# Meeting a Greasy Strand: A Minibinder on D-aminoacyl-tRNA Deacylase

## The target surface around F146

F146 is a broad aromatic side chain on a strand of D-aminoacyl-tRNA deacylase from Gammaproteobacteria, an enzyme that removes D-amino acids wrongly attached to tRNA. Its neighbors L144, L147 and L148 are greasy too, but charge is close by: K66 in a loop, R44 on a helix, and D141 and E149 at either end of the stretch. A binder here must offer greasy cover and well-placed charge together.

Target sequence: MKALIQRVKHASVVVDQQCIGEIEHGVLAYVGLGHEDDFAAAQRMIDKILTYRIFENDDDPAKFGKLDKNVQQVAGGLLLVSQFTLMAKTDKGRRPDFGGAMAPAAAQALFEQLVDYAKTKHPNVATGQFGADMQVSSVNDGPLNFLLEI

The binder is a 93-residue minibinder. Every structure and outcome below was computed, none measured. For the starting design, the model did not settle on a trustworthy binding pose.

Starting sequence, the first parent: GSSDSEDEVEEAMMELAEAMLFAMRNGEMTEEVFEKFKERAKEIAENYHAKIVFDPNAIIITVSDPDDGDGDSSAFIFSKSSHFQVSSSASSQ

Predicted starting complex, target first:
């Protein structure tokens, strides 16, 4: 399982000209599911995303300008977007190989479980629509992008 | 591998991220400044034997944790600018 996570000032998902998920300051997470992934891996990934210390702690003078807080501690948003192309193998040839990606029906079921778990852990969780043609827009909050792998 | 070494590379990358964030917030992320951040990232990757890739708009450093089992890894992707838009589809129609 891979997640590309980004600290954002704002992010949204539009499907058929309708905003279906939106956050302000928080984390945008693109999630790719491998064919061997399960709910335990989904829980580990969500726990890693929610505890990742990528926000400043300006309440502590000793920590000014330091990345010390997680998204839960700053009451930020989490926007979860399914992205199977993260499972691409690009080290050979000039075509991406998606053979490591989970089949769509199983991936949808596991992604829904992943989102449901996140909602049990954090109040401000939004998502896109699995399998839709999603227009994802975001404004990054600094240079912070991380590729996490479970 | 050593967990202390992995913690050290992560700390060094977070310090780089903090410096880049400061530069962005002050409107100082010029091409010249970004090239200096690339040189700092290269030194970090060499010191900690991490894999580094340069893109015109990003610094990419891959760190593997051998103690997390079967090649669990993280990549630090530090963008030159804070503005971009993507389109994504999990299952194209």
């Amino acid at each position: 399982m891979k997640a590309l996570i980004q600290r954002v000032k704002h992010a949204s998902v539009v499907v058929d000209q309708q905003c279906i998920g939106e956050i302000e300051h928080g984390v945008l997470a693109y999630v790719g599911l491998g064919h061997e992934d399960d709910f335990a891996a989904a829980q580990r990934m969500i726990d890693k995303i929610l505890t990742y210390r990528i926000f400043e702690n300006d309440d502590d003078p000793a920590k000014f300008g330091k990345l010390d807080k997680n998204v839960q501690q700053v009451a930020g948003g989490l926007l979860l977007v399914s992205q199977f192309t993260l499972m691409a193998k690009t080290d050979k040839g000039r075509r991406p190989d998606f053979g490591g990606a989970m089949a769509p029906a199983a991936a949808q079921a596991l992604f829904e479980q992943l989102v449901d778990y996140a909602k049990t852990k954090h109040p401000n969780v939004a998502t896109g629509q699995f399998g839709a043609d999603m227009q994802v827009s975001s404004v990054n909050d600094g240079p912070l992008n991380f590729l996490l792998e479970i | 591998g050593s967990s202390d070494s992995e913690d050290e590379v992560e700390e060094a990358m977070m310090e780089l991220a903090e410096a880049m964030l400061f530069a962005m917030r002050n409107g100082e992320m010029t091409e010249e400044v970004f090239e200096k951040f690339k040189e700092r990232a290269k030194e970090i990757a060499e010191n900690y034997h991490a894999k580094i890739v340069f893109d015109p708009n990003a610094i990419i450093i891959t760190v593997s944790d051998p103690d997390d089992g079967d090649g669990d890894s993280s990549a630090f992707i530090f963008s030159k600018s804070s503005h971009f838009q993507v389109s994504s589809s999990a299952s194209s129609q």

## The first helix, the second strand and the tail

Step 1 combined two changes, M20F/D72N, and predicted affinity decreased. M20 sat on the binder's first helix and D72 in a loop. The first change swapped a flexible greasy side chain for a rigid aromatic one; the second removed a negative charge. With no reliable pose before or after, the contacts cannot explain the drop or divide the blame. The parent sequence was kept.

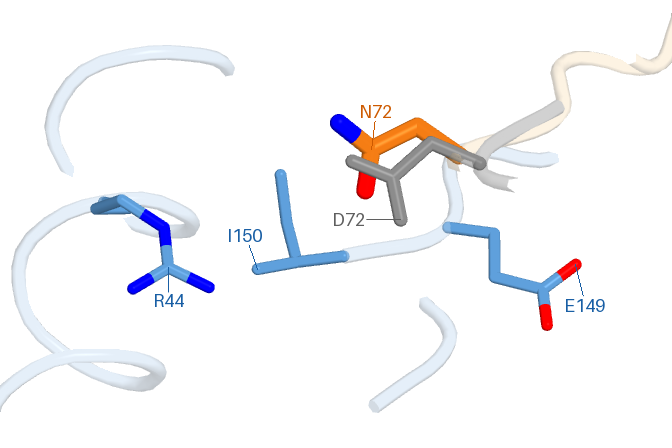
D72N in close-up, with the old side chain gray, the new one orange and the target's R44, E149 and I150 blue. In every panel, a dashed line is a polar contact in that particular model; the text counts only contacts that most of the models share.

Step 2 made one change, S91A, in the loop near the end of the binder. It left predicted affinity about where it was, so the parent sequence stayed. Alanine lacks serine's hydroxyl, and losing that small polar group seemed to matter little, though no dependable pose was available to check this.

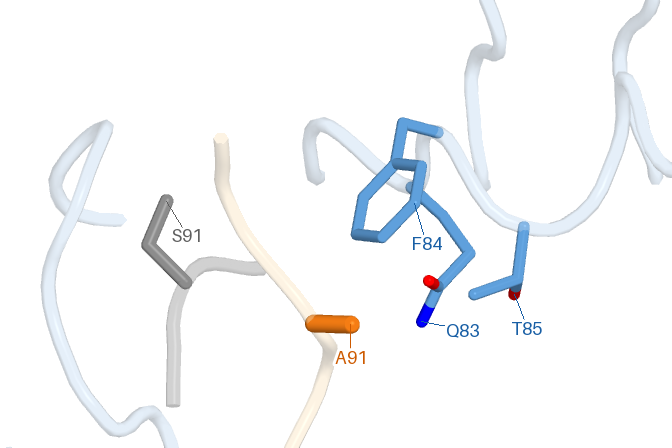
S91A near the target's Q83, F84 and T85, with the old binder laid onto the new pose.

In step 3 the changes were R25E/S73F, and the pair underperformed the parent in silico. R25E reversed a charge on the first helix, while S73F put a large aromatic ring on the second strand in place of a small polar side chain. Either could have done the harm; the uncertain poses do not say which. Neither was carried forward.

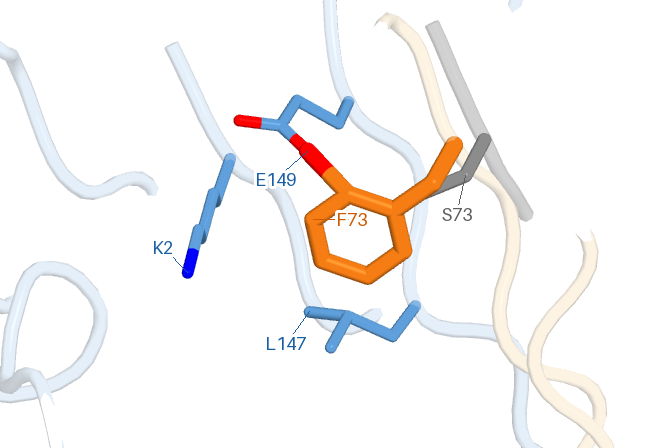
S73F in close-up with the target's K2, L147 and E149.

## Along the first helix

Step 4 tested E18D, and the modelled interface deteriorated. Aspartate keeps glutamate's negative charge but is shorter, so reach may matter at this helix position. That is only an inference, as the model still gave no firm contacts. E18 remained.

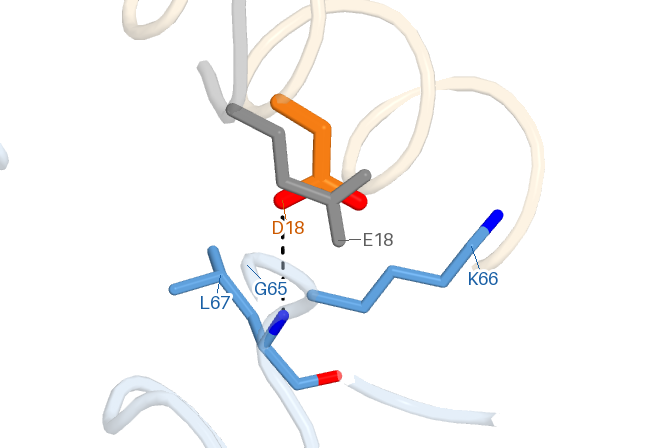
E18D in close-up with the target's G65, K66 and L67.

Step 5 moved further along the same helix with M24N, which lowered predicted affinity. A long greasy side chain had become a short polar one, a plausible reason for the loss, although no trusted pose showed what M24 touched. The parent sequence was unchanged.

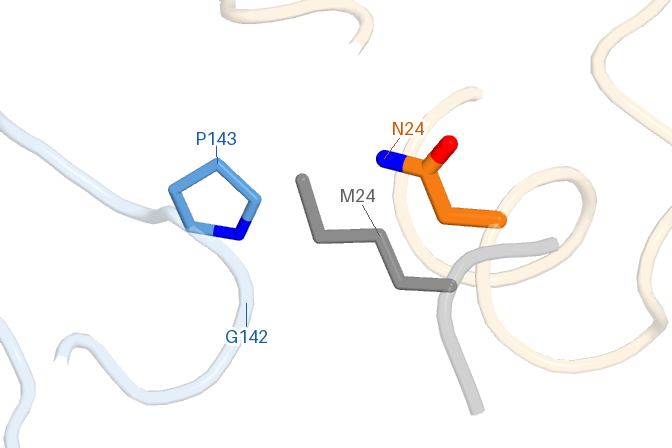
M24N in close-up with the target's G142 and P143.

Step 6 returned to position 18 with E18L, and again the change underperformed in silico. Leucine is greasy and uncharged. Since aspartate had kept the charge and still lost ground, the two results together hint that position 18 needs both charge and length. Contacts were again unavailable, and E18 was retained.

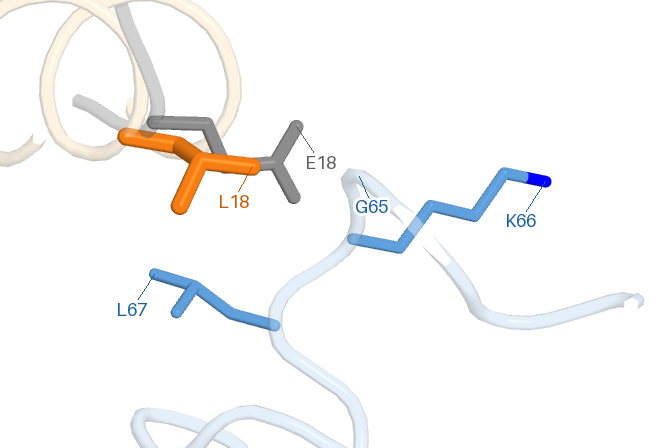
E18L in close-up with the target's G65, K66 and L67.

## The D72 loop and the neighboring strand

Step 7 changed D72 alone, to leucine. With D72L, predicted affinity was about the same, and the parent sequence stood. Trading charge for grease appeared to cost little in this setting, but without a settled pose the reason stays open.

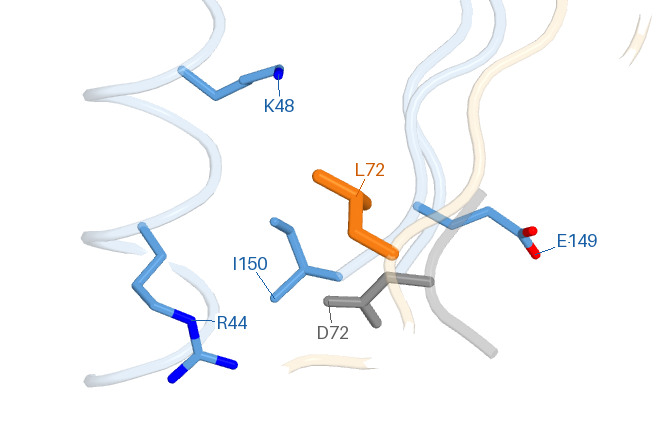
D72L in close-up with the target's R44, K48, E149 and I150.

Step 8 paired S73K on the second strand with S89M on the third helix. The modelled interface improved, and both changes entered the parent sequence. A credible pose now appeared: K73 formed a backbone-to-backbone hydrogen bond with the target's E149, and M89 lay against its Y30. Methionine offers far more greasy surface to an aromatic ring than serine does, which may have helped. The backbone bond does not explain why lysine suited position 73, and the two changes cannot be credited separately.

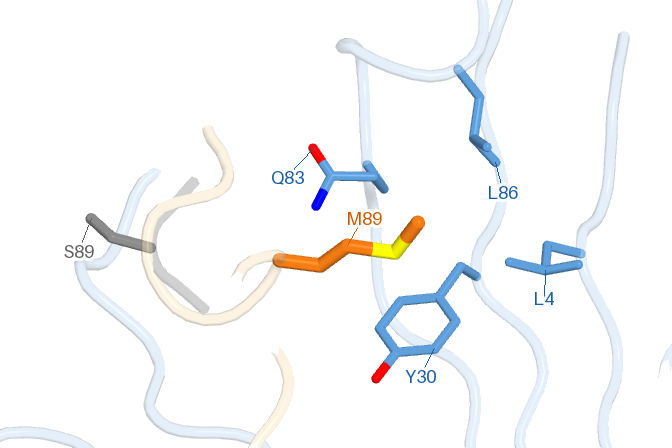
S89M with the target's L4, Y30, Q83 and L86, the old binder laid onto the new pose.

## The K66 loop

Step 9 tried E18Y in the new parent, and predicted affinity decreased. The contacts at this position were now visible. E18 had rested against the target's K66 and L67, formed a salt bridge with K66, and used its side chain to hydrogen-bond the backbone of L67. Y18 touched more residues, covering E56, G65, K66 and L67, but lost both polar links. The binder's L21 also came away from the target's E56. Broader contact apparently did not repay the lost charge pairing, and E18 stayed.

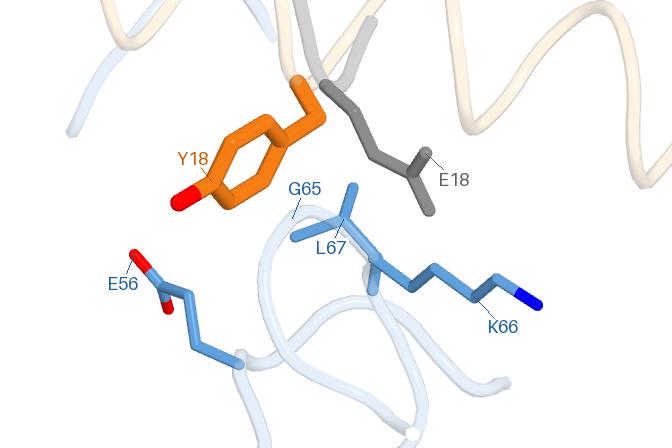
E18Y in close-up with the target's E56, G65, K66 and L67.

## Strand beside strand

Step 10 made the single change A75T on the second strand, and predicted affinity increased greatly. T75 became part of the parent sequence. A75 had shared a backbone-to-backbone hydrogen bond with the target's L147 and rested against it; T75 kept the bond but not the packing. The larger differences came as the whole pose shifted. The binder's R25 gained a salt bridge with D141, D72 settled against I150, and F78 against L144. In exchange, S79 lost a hydrogen bond to N145, and S82 lost bonds to the backbones of N140 and G142. The gain therefore seems to come from the new pose, perhaps helped by the R25–D141 charge pair, more than from threonine's own contacts.

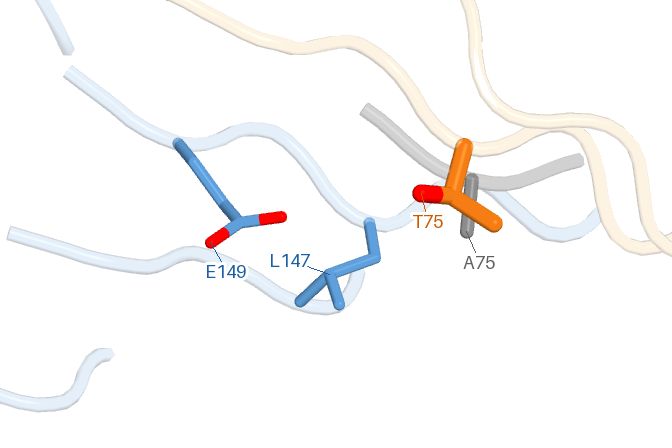
A75T in close-up with the target's L147 and E149.

## K66 once more

Step 11 changed E18 to glutamine, and E18Q underperformed the parent in silico. Q18 is nearly the same size as glutamate; it still covered K66 and L67 and still bonded to L67's backbone. What disappeared at this position was the salt bridge, pointing to the value of a negative charge facing K66. F78 also lost its packing on the target's L144, so the effect may not have been purely local. E18 was kept.

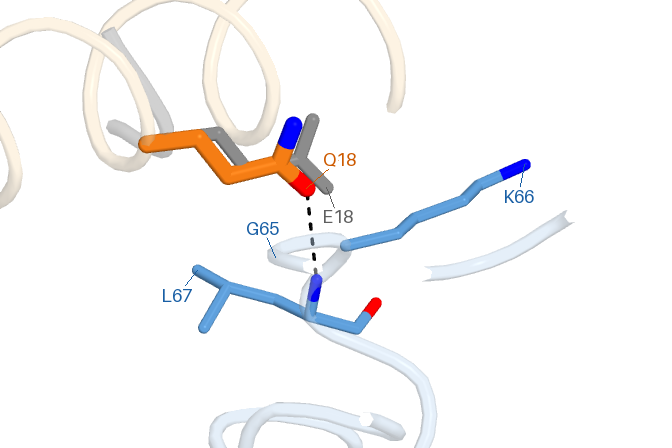
E18Q in close-up with the target's G65, K66 and L67.

## The leucine face and the helix opposite F146

Step 12 joined D70K, in a loop, to S74V, on the second strand. The modelled interface improved, and both changes were carried forward. Neither D70 nor K70 held a lasting contact with the target. S74 had made only slight contact with K48, Y52, L147 and L148, whereas V74 packed firmly on L148. A greasy side chain against a leucine is a sensible match, but K70's share was not tested separately.

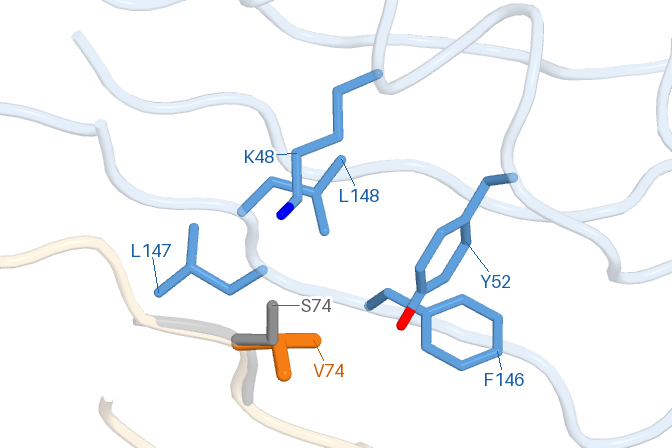
S74V in close-up with the target's K48, Y52, F146, L147 and L148.

Step 13 altered two methionines on the first helix, M14Q/M24R, and predicted affinity decreased. M14 had packed on the target's Y52 and F146; Q14 made only faint contact with R53 and L67. M24 had covered G142 and P143, while R24 kept only P143. Elsewhere, A17 reached L144, L21 reached L67, and S79 bonded to P143's backbone, yet these gains did not compensate. Polar glutamine is a poor partner for two aromatic rings, a likely part of the loss. The parent sequence held.

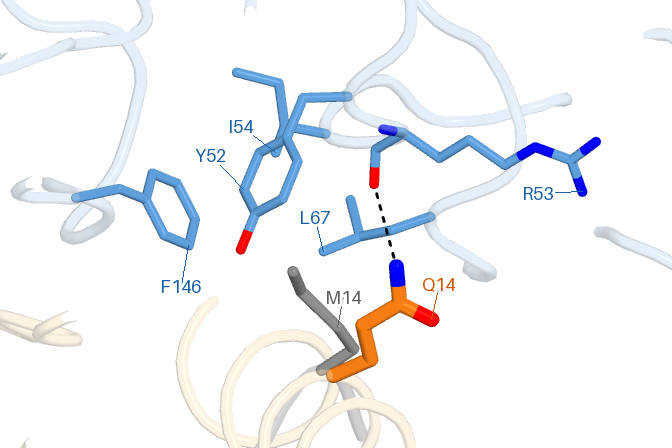
M14Q in close-up with the target's Y52, R53, I54, L67 and F146.

## The third helix beside L4

Step 14 introduced V86I/S92Y, and predicted affinity barely moved, so the parent sequence was retained. V86 on the third helix had packed on the target's L4. I86 kept that contact and added Y30 and Q83, while position 92, in the tail, had no stable contact before or after. Valine and isoleucine are both greasy, which may be why the swap was tolerated; the contacts do not show why the added ones brought no benefit.

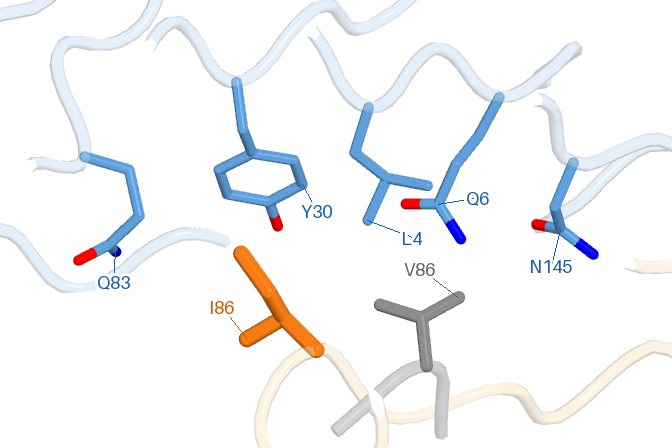
V86I in close-up with the target's L4, Q6, Y30, Q83 and N145.

## The strand at N145 and F146

Step 15 made neighboring changes on the second strand, I77V/F78Y, and the modelled interface deteriorated sharply. I77 had paired with the target's N145 backbone to backbone, made a further hydrogen bond to N145 from its own backbone, and packed on it. V77 kept only the backbone pairing. F78 had packed on L144 and F146, but Y78 merely grazed P143. The backbone bond from S82 to N140 also vanished. Tyrosine's polar hydroxyl may fit poorly in such a greasy spot, though the pair leaves each change's share unknown. Neither was kept.

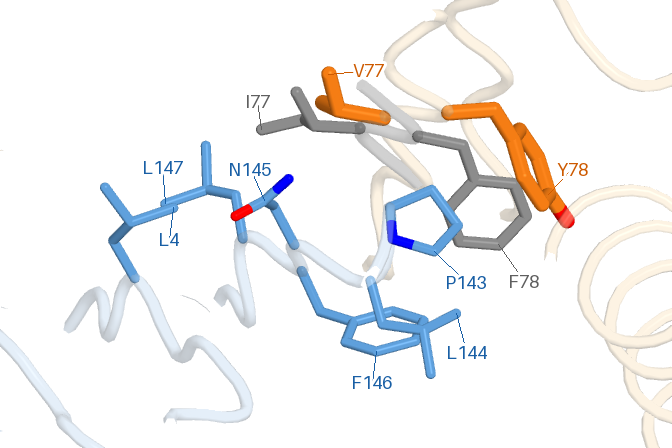
I77V and F78Y in close-up with the target's L4, P143, L144, N145, F146 and L147.

Step 16 combined M24G with I77V, and predicted affinity again fell steeply. Here V77 preserved all of I77's contacts with N145. G24, in contrast, lost M24's cover over G142 and P143, as expected of a residue without a side chain. That makes M24G the more visible source of damage, without clearing I77V. S82 exchanged its backbone bond to N140 for a backbone pairing with G142, L21 reached L67, and H83 bonded to K9, but none of this rescued the result. The parent sequence remained as step 12 had left it.

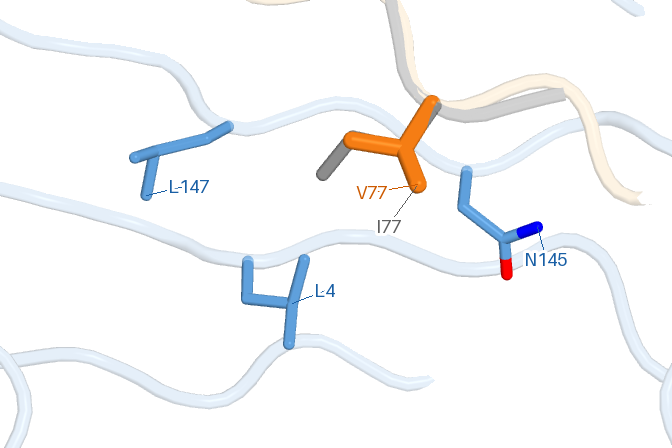
I77V in close-up with the target's L4, N145 and L147.

## The resulting complex

The best design by prediction was the step 12 sequence, carrying S73K, S89M, A75T, D70K and S74V. It far outperformed the starting design in silico, and its modelled pose was confident.

Final sequence: GSSDSEDEVEEAMMELAEAMLFAMRNGEMTEEVFEKFKERAKEIAENYHAKIVFDPNAIIITVSDPDDGKGDKVTFIFSKSSHFQVSSMASSQ

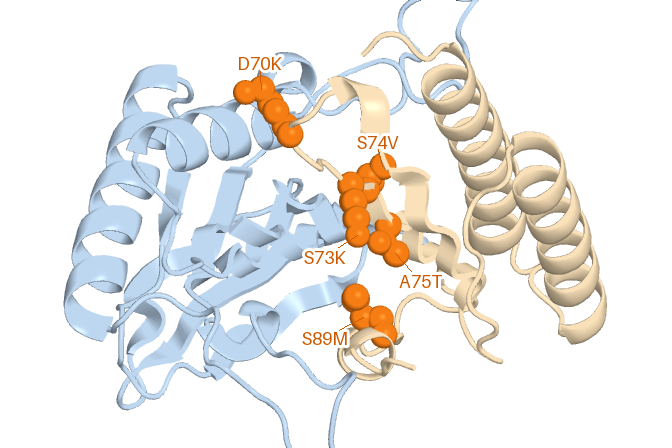
The whole final complex, target pale blue and binder pale orange, with side chains that differ from the start as orange spheres.

## What this target wants from a binder

The predictions favor a binder strand laid along target residues 143 to 149. Threonine at position 75 has the clearest support, since it was changed alone. Valine at 74 suits L148, and lysine at 73 pairs through its backbone with E149, but both arrived with companions. I77 and F78 are best left greasy and full-sized, with the caution that their replacements were never tested singly.

On the first helix, position 18 calls for glutamate. Aspartate, leucine, tyrosine and glutamine each lowered predicted affinity alone, which favors a long, negatively charged side chain facing K66. M14 supplies greasy cover for Y52 and F146, and M24 for G142 and P143. Asparagine at 24 did worse alone, while arginine and glycine there did worse in pairs. R25 forms salt bridges with E56 and D141, so reversing its charge looks unwise, though that change was tried only alongside another.

Some positions seem more forgiving. V86 accepted isoleucine alongside a tail change, and S91 accepted alanine. D72 is less clear: it pairs with R44 in the final model, yet leucine cost little before a firm pose existed. Above all, the predictions advise against putting polar groups where the target is greasy, removing the charge that meets K66, or trimming away side chains that cover the surface.